Q: A lone lysine sits in a loop at the site of interest on this target, dihydrolipoamide acyltransferase from Actinomycetes, possibly just one domain of it. How should I read edits to an antibody Fv against it?

Target: MSENVEAIRIPKTGVSVTEGAITEWLVSDGDTVEAGAPIYVLGTDKVENEIDAPVGGRIRVLVEADADEAHPVGTLIAEIIQG

Starting design: VH: EVQLVESGGGLVQPGGSLRLSCAASGFTFSKFLMNWVRQAPGKGLEWVGEIAIEVFGGTTHYAESVKGRFTISRDDSKNSLYLQMNSLKTEDTAVYYCARDNDFEDARITPGYLLSPWGQGTTVTVSS VL: DIVMTQTPLSLSVTPGQPASISCKSSQSLLFGGGYSALNWVLQKPGQSPQRLIYEASNRDSGVPDRFSGSGSGTDFTLKISRVEAEDVGVYYCMQKLKEITFGQGTKLEIK

The two are predicted to dock like this:
Amino acid sequence: MSENVEAIRIPKTGVSVTEGAITEWLVSDGDTVEAGAPIYVLGTDKVENEIDAPVGGRIRVLVEADADEAHPVGTLIAEIIQG
Amino acid sequence: EVQLVESGGGLVQPGGSLRLSCAASGFTFSKFLMNWVRQAPGKGLEWVGEIAIEVFGGTTHYAESVKGRFTISRDDSKNSLYLQMNSLKTEDTAVYYCARDNDFEDARITPGYLLSPWGQGTTVTVSS
Amino acid sequence: DIVMTQTPLSLSVTPGQPASISCKSSQSLLFGGGYSALNWVLQKPGQSPQRLIYEASNRDSGVPDRFSGSGSGTDFTLKISRVEAEDVGVYYCMQKLKEITFGQGTKLEIK
């Protein structure tokens, strides 16, 4: 039975933003999350903001939080597995 | 239905000022970065600038050709985007479009995501 | 600024024939995950620009599958497998890795 996997990536929050840090995960690896629930805090260029789950499912965290480690925009940081 | 409608274009003399508006509907305007793009007569598209959402401090960025003369602002309570154009030059003559950018709260949105939709445009003519 | 260079600037095509447009960037458009921040936009006569392709190769919703994008990094191609009358207009590549820049545009006409 195939699983539906939704990729979670560092988003582009402005034209000059090329990277972002995961300052804090608000959920744990393996948790069941609901669509719209905050899942992590994104740190970019002087601003932090909570990022919401786009779909519900079980989250697989791929990158640990570290406020001092920025990742390129588009870096895969988590997956949400449905089914 | 997602819509963007520009207004405020017109004829203005060099050195003059003009304020453009972009009215948004059909989406949660406050969650989206917004852009201005222009097109001079018979020419290609040129990015003018962007404004971030309030959560990111509403920061703005501009093309070098307009820095110091143009100011982008937004009023989320009115679902409106603005472009204040000062010290206008004949080379600022163009159709001006507003375009919707990223919903930053959607964890799926990547940097490859395009400007969509675009408004119908409003024409600015700078002539003596 | 990242300079985007399109070739050709003008293209005249018999209906039903293929068309191909090249776009080159002055810097790599790769971002995290190996994707390219390259988009294709069409402006039909008398209309606002409309989105066609994002991330170099993904068709936007409602875009016919005769349109395809390819390429990565600095070299990109838009292909139309069989040109139809409704495809006339100006095609722009654009990058959104940094401050948005557009190619010069390629005008597609039916001969």
């Amino acid at each position: 039975m195939s699983e539906n996997v939704e990729a979670i990536r560092i988003p582009k929050t402005g034209v000059s933003v090329t990277e972002g840090a995961i300052t804090e995960w608000l959920v744990s690896d393996g948790d069941t999350v609901e669509a719209g629930a905050p899942i992590y805090v994104l740190g970019t260029d002087k601003v932090e903001n909570e990022i919401d789950a786009p779909v519900g499912g079980r989250i697989r965290v791929l990158v640990e939080a570290d406020a001092d480690e920025a990742h390129p925009v588009g870096t895969l940081i988590a997956e949400i597995i449905q089914g | 239905e997602v819509q963007l409608v520009e207004s405020g274009g017109g004829l203005v003399q060099p050195g003059g000022s003009l304020r453009l508006s972009c009215a948004a509907s059909g989406f949660t305007f406050s969650k989206f970065l917004m852009n201005w793009v222009r097109q001079a007569p018979g020419k290609g598209l040129e990015w003018v600038g962007e404004i971030a959402i309030e959560v990111f401090g509403g920061t703005t960025h501009y093309a070098e050709s307009v820095k110091g003369r143009f100011t982008i602002s937004r009023d989320d309570s009115k679902n409106s985007l603005y472009l204040q154009m000062n010290s206008l030059k004949t080379e600022d003559t163009a159709v001006y479009y507003c375009a919707r950018d990223n919903d930053f709260e959607d964890a799926r949105i990547t940097p490859g995501y395009l400007l969509s939709p675009w408004g119908q445009g409003t024409t600015v003519t700078v002539s003596s | 600024d990242i300079v985007m260079t399109q070739t050709p600037l003008s293209l005249s095509v018999t209906p039903g024939q293929p068309a191909s447009i090249s776009c080159k960037s002055s810097q790599s458009l790769l971002f995290g995950g190996g994707y390219s921040a390259l988009n294709w936009v069409l402006q039909k006569p008398g209309q606002s620009p409309q989105r066609l392709i994002y991330e170099a190769s993904n068709r936007d919703s409602g875009v016919p599958d005769r349109f395809s994008g390819s390429g990565s990094g600095t070299d990109f191609t838009l292909k139309i497998s069989r040109v139809e009358a409704e495809d006339v207009g100006v095609y722009y590549c654009m990058q959104k890795l940094k401050e948005i820049t557009f190619g010069q545009g390629t005008k597609l006409e039916i001969k």

A: Every structure and binding effect here is computed, and none is measured. Numbering runs sequentially along each chain. Binder residues are marked VH or VL, and the rest are the target's.

Q: What comes of tyrosine in place of VH Asn102, valine in place of VH Asp106 and methionine in place of VL Lys98?

A: The variant is predicted to bind worse than the start. Neither is placed reliably on the target, so contacts cannot explain these CDR-H3 and CDR-L3 edits.

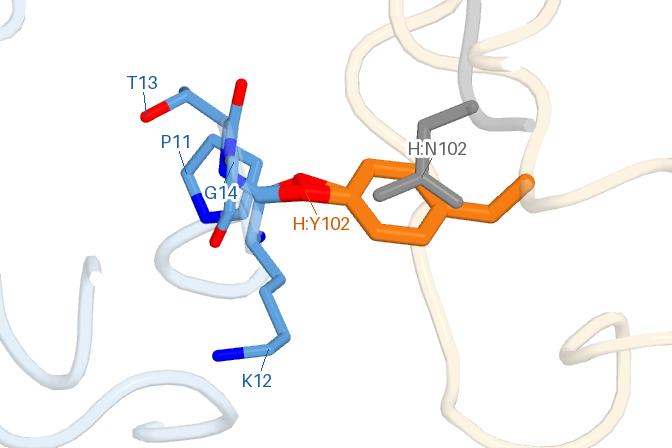
Tyrosine (orange) in place of VH Asn102 (gray), with target Pro11, Lys12, Thr13 and Gly14 (blue). In every panel, a dashed line is a polar contact in that particular model; the text counts only contacts that most of the models share.

Q: And lysine in place of VH Arg108, with tryptophan in place of VL Tyr35?

A: It is about level with the start by the score, so the start stays. These CDR-H3 and CDR-L1 edits conserve charge and aromatic character, and the pose remains uncertain.

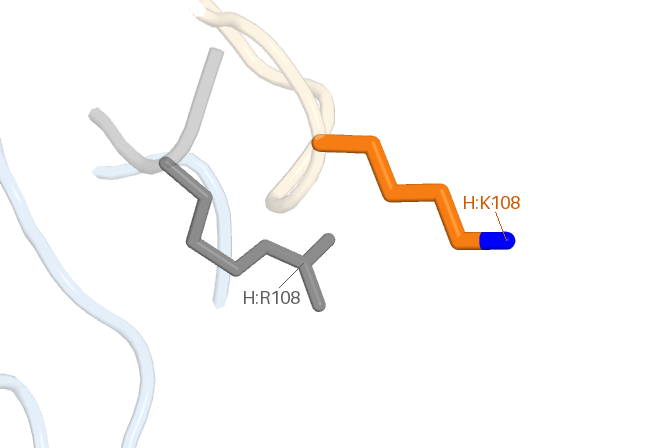
Lysine in place of VH Arg108, old binder overlaid, with no target residue near enough to draw.

Q: What about serine in place of VH Leu33, isoleucine in place of VH Val55 and histidine in place of VH Glu105?

A: The calculation disfavors them. All three VH CDRs change, again without a dependable pose to interpret.

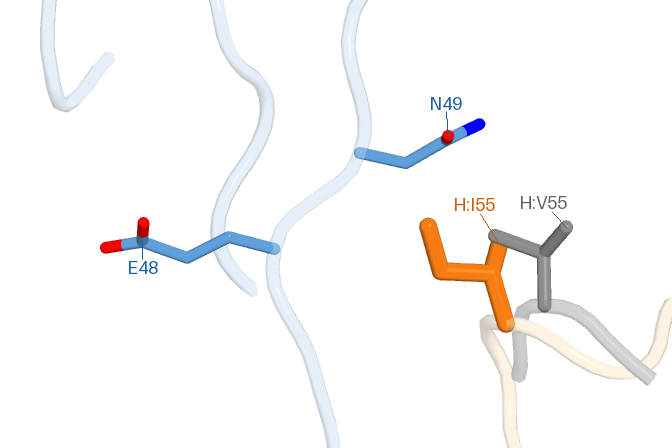
Isoleucine in place of VH Val55, with target Glu48 and Asn49.

Q: Tyrosine in place of both VH Val55 and VL Leu97?

A: This is predicted to bind far better and becomes the best design so far. A pose now emerges. In CDR-H2, VH Tyr55 rests against Asn49 and hydrogen-bonds to the Glu50 backbone. In CDR-L3, VL Tyr97 lies on Thr18 while its backbone bonds to Lys12. The broader rings may anchor two separate patches, though neither earns the credit alone.

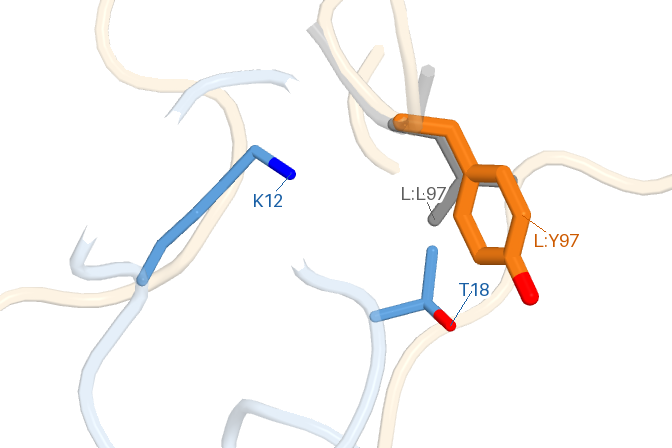
Tyrosine in place of VL Leu97, with target Lys12 and Thr18.

Q: From there, what about lysine in place of VH Phe56 and serine in place of VL Lys98?

A: They are predicted to destabilize the complex greatly. VH Lys56 keeps the ring's contact with Asn49 but loses Thr13, and VL Ser98 leaves Thr18, only grazing Lys12 and Val15. VH Tyr55 also loses its bond to Glu50. Thinner packing at both patches is a likely cause.

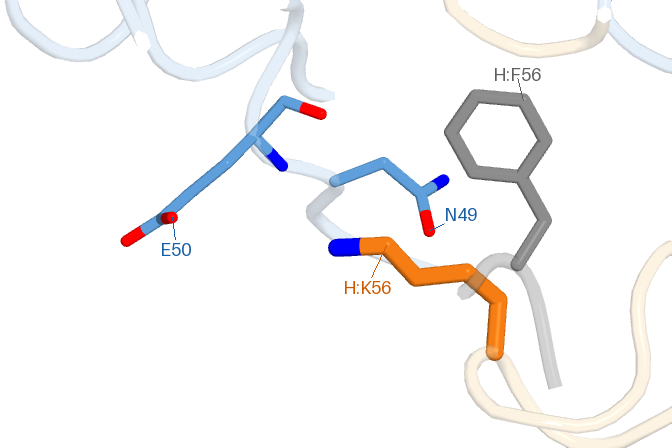
Lysine in place of VH Phe56, old binder overlaid, with target Asn49 and Glu50.

Q: Lysine in place of VL Tyr97 and glutamate in place of VL Ile100?

A: That variant is inferior by the score. VL Lys97 retains the backbone bond to Lys12, which needs no particular side chain, but gives up Thr18. VL position 100 still just brushes Val15, a nonpolar neighbor that probably offers a charge little.

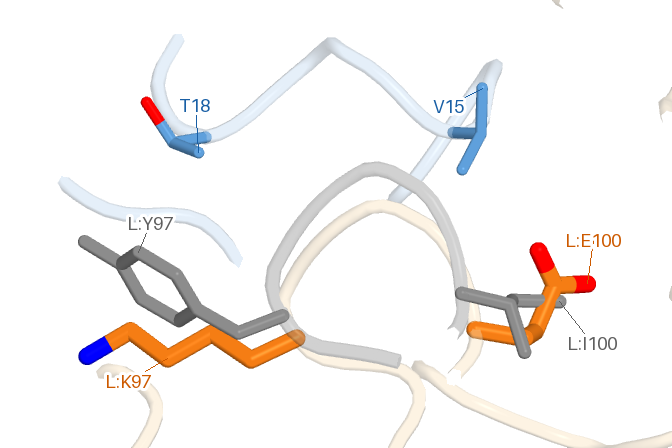
Lysine in place of VL Tyr97 and glutamate in place of VL Ile100, with target Val15 and Thr18.

Q: How about glutamine in place of VH Leu33 and histidine in place of VL Gly33?

A: Predicted binding is worse. VL His33 settles against Arg9 and Gly74, which glycine hardly reaches, while VH Gln33 only skims the Thr13 loop, as leucine does. VH Arg108 loses a salt bridge to Glu6, which may offset the added packing.

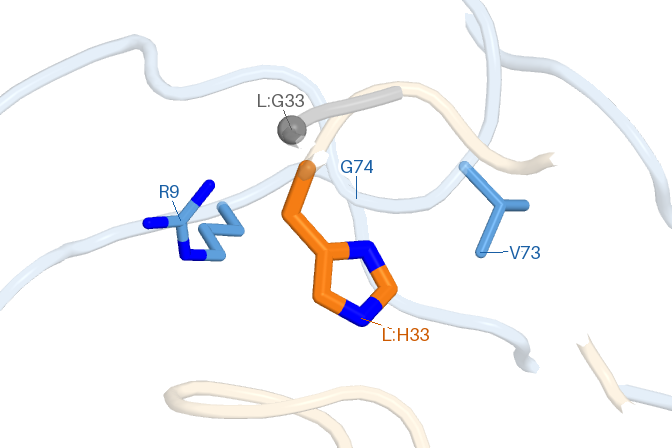
Histidine in place of VL Gly33, with target Arg9, Val73 and Gly74.

Q: Tyrosine in place of VH Arg108, leucine in place of VL Gly32 and isoleucine in place of VL Lys98?

A: The calculation strongly disfavors this set. VH Tyr108 forfeits arginine's salt bridge to Glu6 and its packing on Glu6 and Ala7. VL Leu32 trades a backbone bond with Val73 for contact with Pro72, Gly74 and Thr75. VL Ile98 keeps Thr18 and adds Ser16, apparently too little compensation.

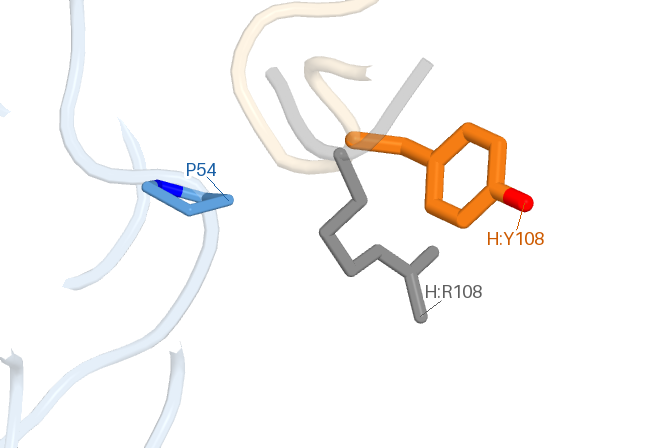
Tyrosine in place of VH Arg108, old binder overlaid, with target Pro54.

Q: Phenylalanine in place of VH Leu33, glycine in place of VH Ala107 and glutamate in place of VL Lys96?

A: Together they are predicted to stabilize the complex and are carried forward. In CDR-H1, VH Phe33 presses on Thr13, which leucine only grazes. VH Gly107 loses Ile8 and a backbone bond with Arg9, but nearby VH Asp106 gains Pro54 and VH Ile109 gains Pro11. VL position 96 stays marginal to Lys12. The new packing plausibly outweighs the losses.

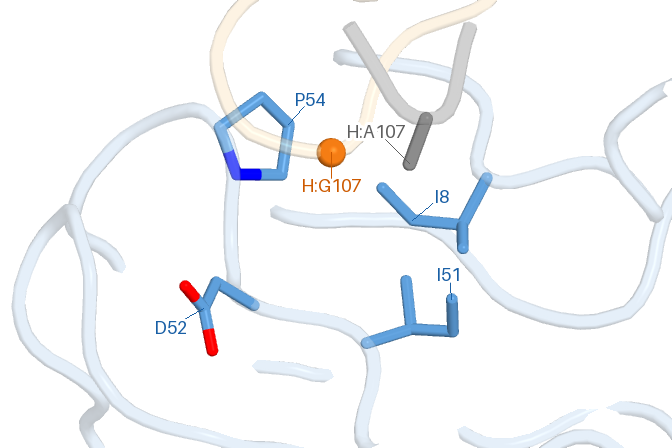
Glycine in place of VH Ala107, with target Ile8, Ile51, Asp52 and Pro54.

Q: What about tyrosine in place of VH Phe104, alanine in place of VH Gly107 and threonine in place of VL Glu96?

A: This is superior by the score and becomes the best design so far. VH Tyr104 exchanges packing on Pro11 and Ile51 for hydrogen bonds to the Asp52 side chain and backbone, presumably helped by its hydroxyl. VH Arg108 drops its Glu6 salt bridge but gains Ile51 and a backbone bond with Arg9. VH Ala107 and VL Thr96 make only glancing contact, and no edit's share is isolated.

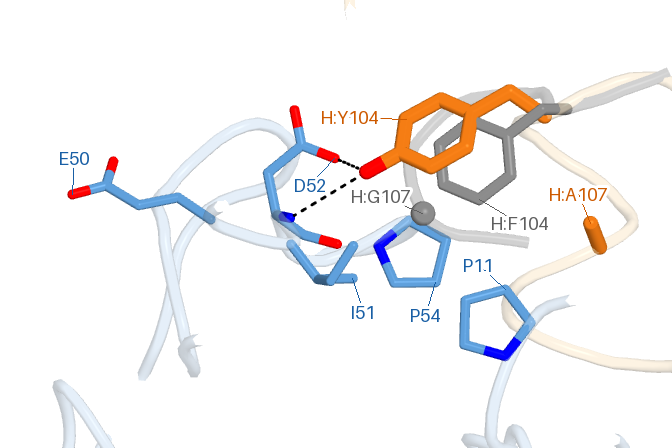
Tyrosine in place of VH Phe104 and alanine in place of VH Gly107, with target Pro11, Ile51 and Asp52.

Q: Aspartate in place of VH Phe33, glycine in place of VH Ala107 and isoleucine in place of VL Thr96?

A: The variant is predicted to bind far worse. VH Asp33 scarcely reaches Thr13, and VL Ile96 remains peripheral. Around VH Gly107, VH Tyr104 loses its bond to the Asp52 backbone and VH Arg108 its bond with Arg9. Glycine also appears in a favored variant, so any cost probably depends on context.

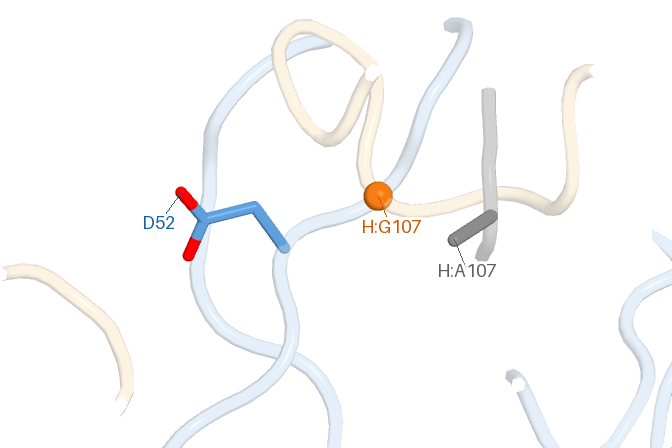
Glycine in place of VH Ala107, old binder overlaid, with target Asp52.

Q: Arginine in place of VH Phe56 and phenylalanine in place of VH Ile109?

A: The pair is predicted to destabilize the complex, and the pose shifts. VH Arg56 bonds to Asn49 but loses Thr13 and Ile51. VH Phe109 leaves Glu6 and Pro54 for Arg9, Pro11, Val73 and Gly74, suggesting that the ring does not fit isoleucine's spot.

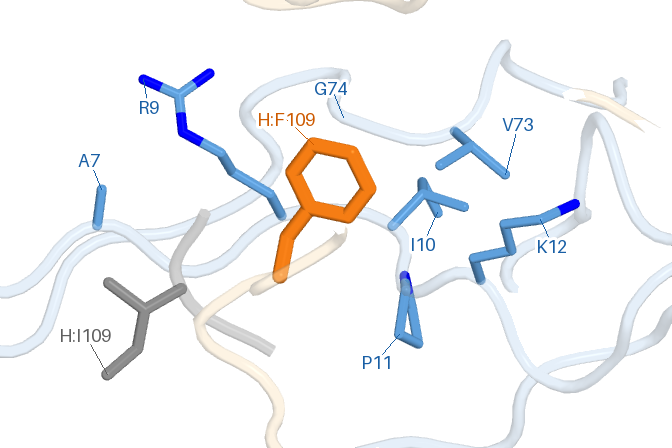
Phenylalanine in place of VH Ile109, with target Arg9, Pro11, Val73 and Gly74.

Q: And lysine in place of VH Tyr55, glycine in place of VH Arg108 and leucine in place of VL Gly32?

A: That is far inferior by the score, with a shifted pose. VH Gly108 loses arginine's salt bridge to Asp52, its packing on Ile51 and Pro54, and its bond with Arg9. VL Leu32 again loses the Val73 bond. VH Lys55 keeps the Glu50 bond and pairs with Asp52, seemingly without making up the difference.

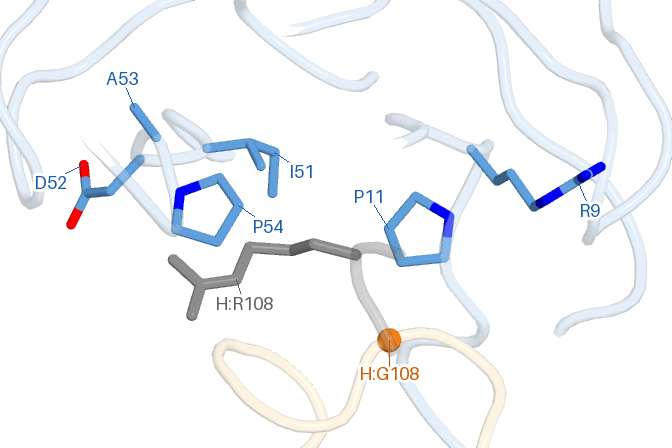
Glycine in place of VH Arg108, with target Arg9, Ile51, Asp52 and Pro54.

Q: Aspartate in place of both VH Arg108 and VL Gly32?

A: It is heavily disfavored by the calculation. VH Asp108 holds no lasting contact, perhaps because Asp52 repels it. VL Asp32 meets Gly74 and bonds to Thr75 but, like leucine, sacrifices the backbone bond with Val73.

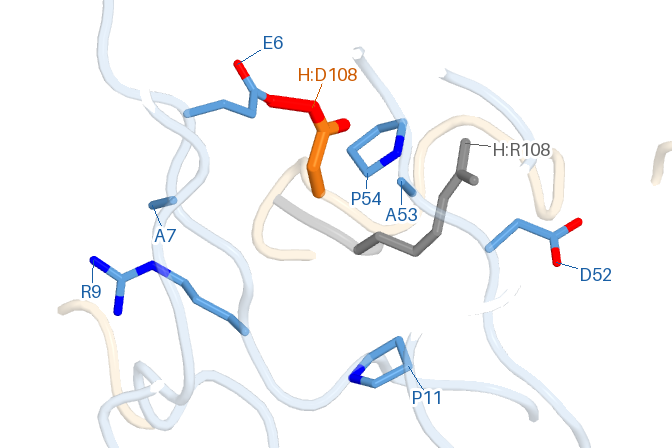
Aspartate in place of VH Arg108, with target Glu6, Arg9, Asp52 and Pro54.

Q: How does tryptophan in place of VH Ile109 fare, with serine in place of VL Glu99?

A: Binding is predicted to be worse. Like phenylalanine, VH Trp109 moves toward Pro11, Val73 and Gly74, and VH Tyr104 and VH Arg108 each lose a bond to the target backbone. Bulk here seems to rearrange CDR-H3. VL Ser99 swaps packing on Ser16 for a backbone bond with Val15.

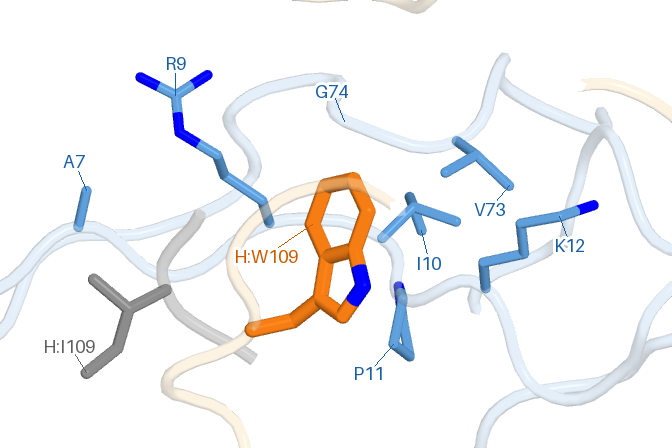
Tryptophan in place of VH Ile109, with target Pro11, Lys12, Val73 and Gly74.

Q: Aspartate in place of VH Glu50 and lysine in place of VL Tyr97?

A: They are predicted to destabilize the complex markedly. VH Asp50 still touches Val15 but no longer bonds to its backbone, probably because it is one carbon shorter. VH Phe56 loses Ile51. VL Lys97 keeps both Lys12 and Thr18 this time, so the contacts only partly explain so large a drop.

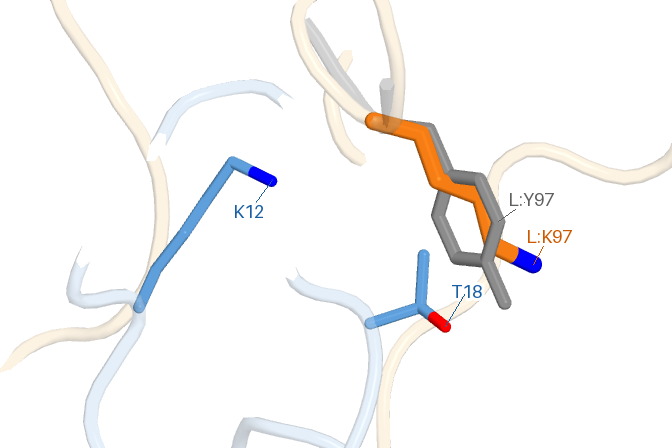
Lysine in place of VL Tyr97, with target Lys12 and Thr18.

Q: What of aspartate in place of both VH Phe33 and VH Tyr113?

A: The calculation disfavors it. VH Asp33 again gives up packing on Thr13. VH position 113 has no stable target contact either way, yet VH Arg108 loses Ile51 and its bonds to the Arg9 and Asp52 backbones, possibly an indirect effect on loop shape.

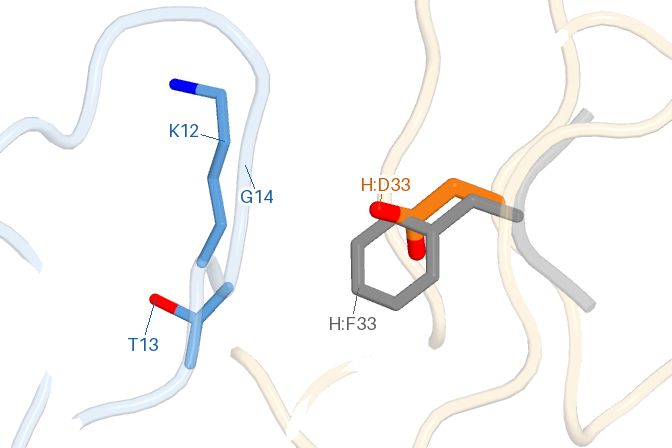
Aspartate in place of VH Phe33, with target Lys12, Thr13 and Gly14.

Q: Which design is best overall?

A: The one that differs from the start by VH Phe33, VH Tyr55, VH Tyr104, VL Thr96 and VL Tyr97. It is predicted to bind far better than the start, with moderate confidence in the modelled interface.

Its sequence: VH: EVQLVESGGGLVQPGGSLRLSCAASGFTFSKFFMNWVRQAPGKGLEWVGEIAIEYFGGTTHYAESVKGRFTISRDDSKNSLYLQMNSLKTEDTAVYYCARDNDYEDARITPGYLLSPWGQGTTVTVSS VL: DIVMTQTPLSLSVTPGQPASISCKSSQSLLFGGGYSALNWVLQKPGQSPQRLIYEASNRDSGVPDRFSGSGSGTDFTLKISRVEAEDVGVYYCMQTYKEITFGQGTKLEIK

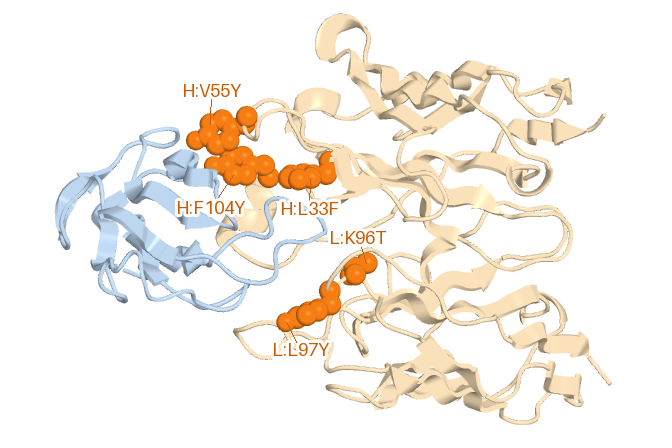
The whole complex, target pale blue and binder pale orange, with side chains that differ from the start as orange spheres.

Q: So what does this target want from a binder?

A: Along the strand from Asn49 to Asp52, the predictions favor hydrogen-bonding tyrosines at VH 55 and VH 104, phenylalanine at VH 56, and arginine at VH 108 to pair with Asp52. Along the loop from Lys12 to Thr18, they favor rings at VH 33 and VL 97, and glutamate at VH 50 to reach Val15, which framework residues VH Trp47 and VH His61 also contact. Glycine at VL 32 preserves the backbone bond with Val73.

Since the edits come in groups, each preference is an inference. On that basis, the predictions disfavor replacing VH Arg108 or VL Gly32, shortening VH Glu50, putting large rings in place of VH Ile109, and exchanging the interface aromatics for charged side chains.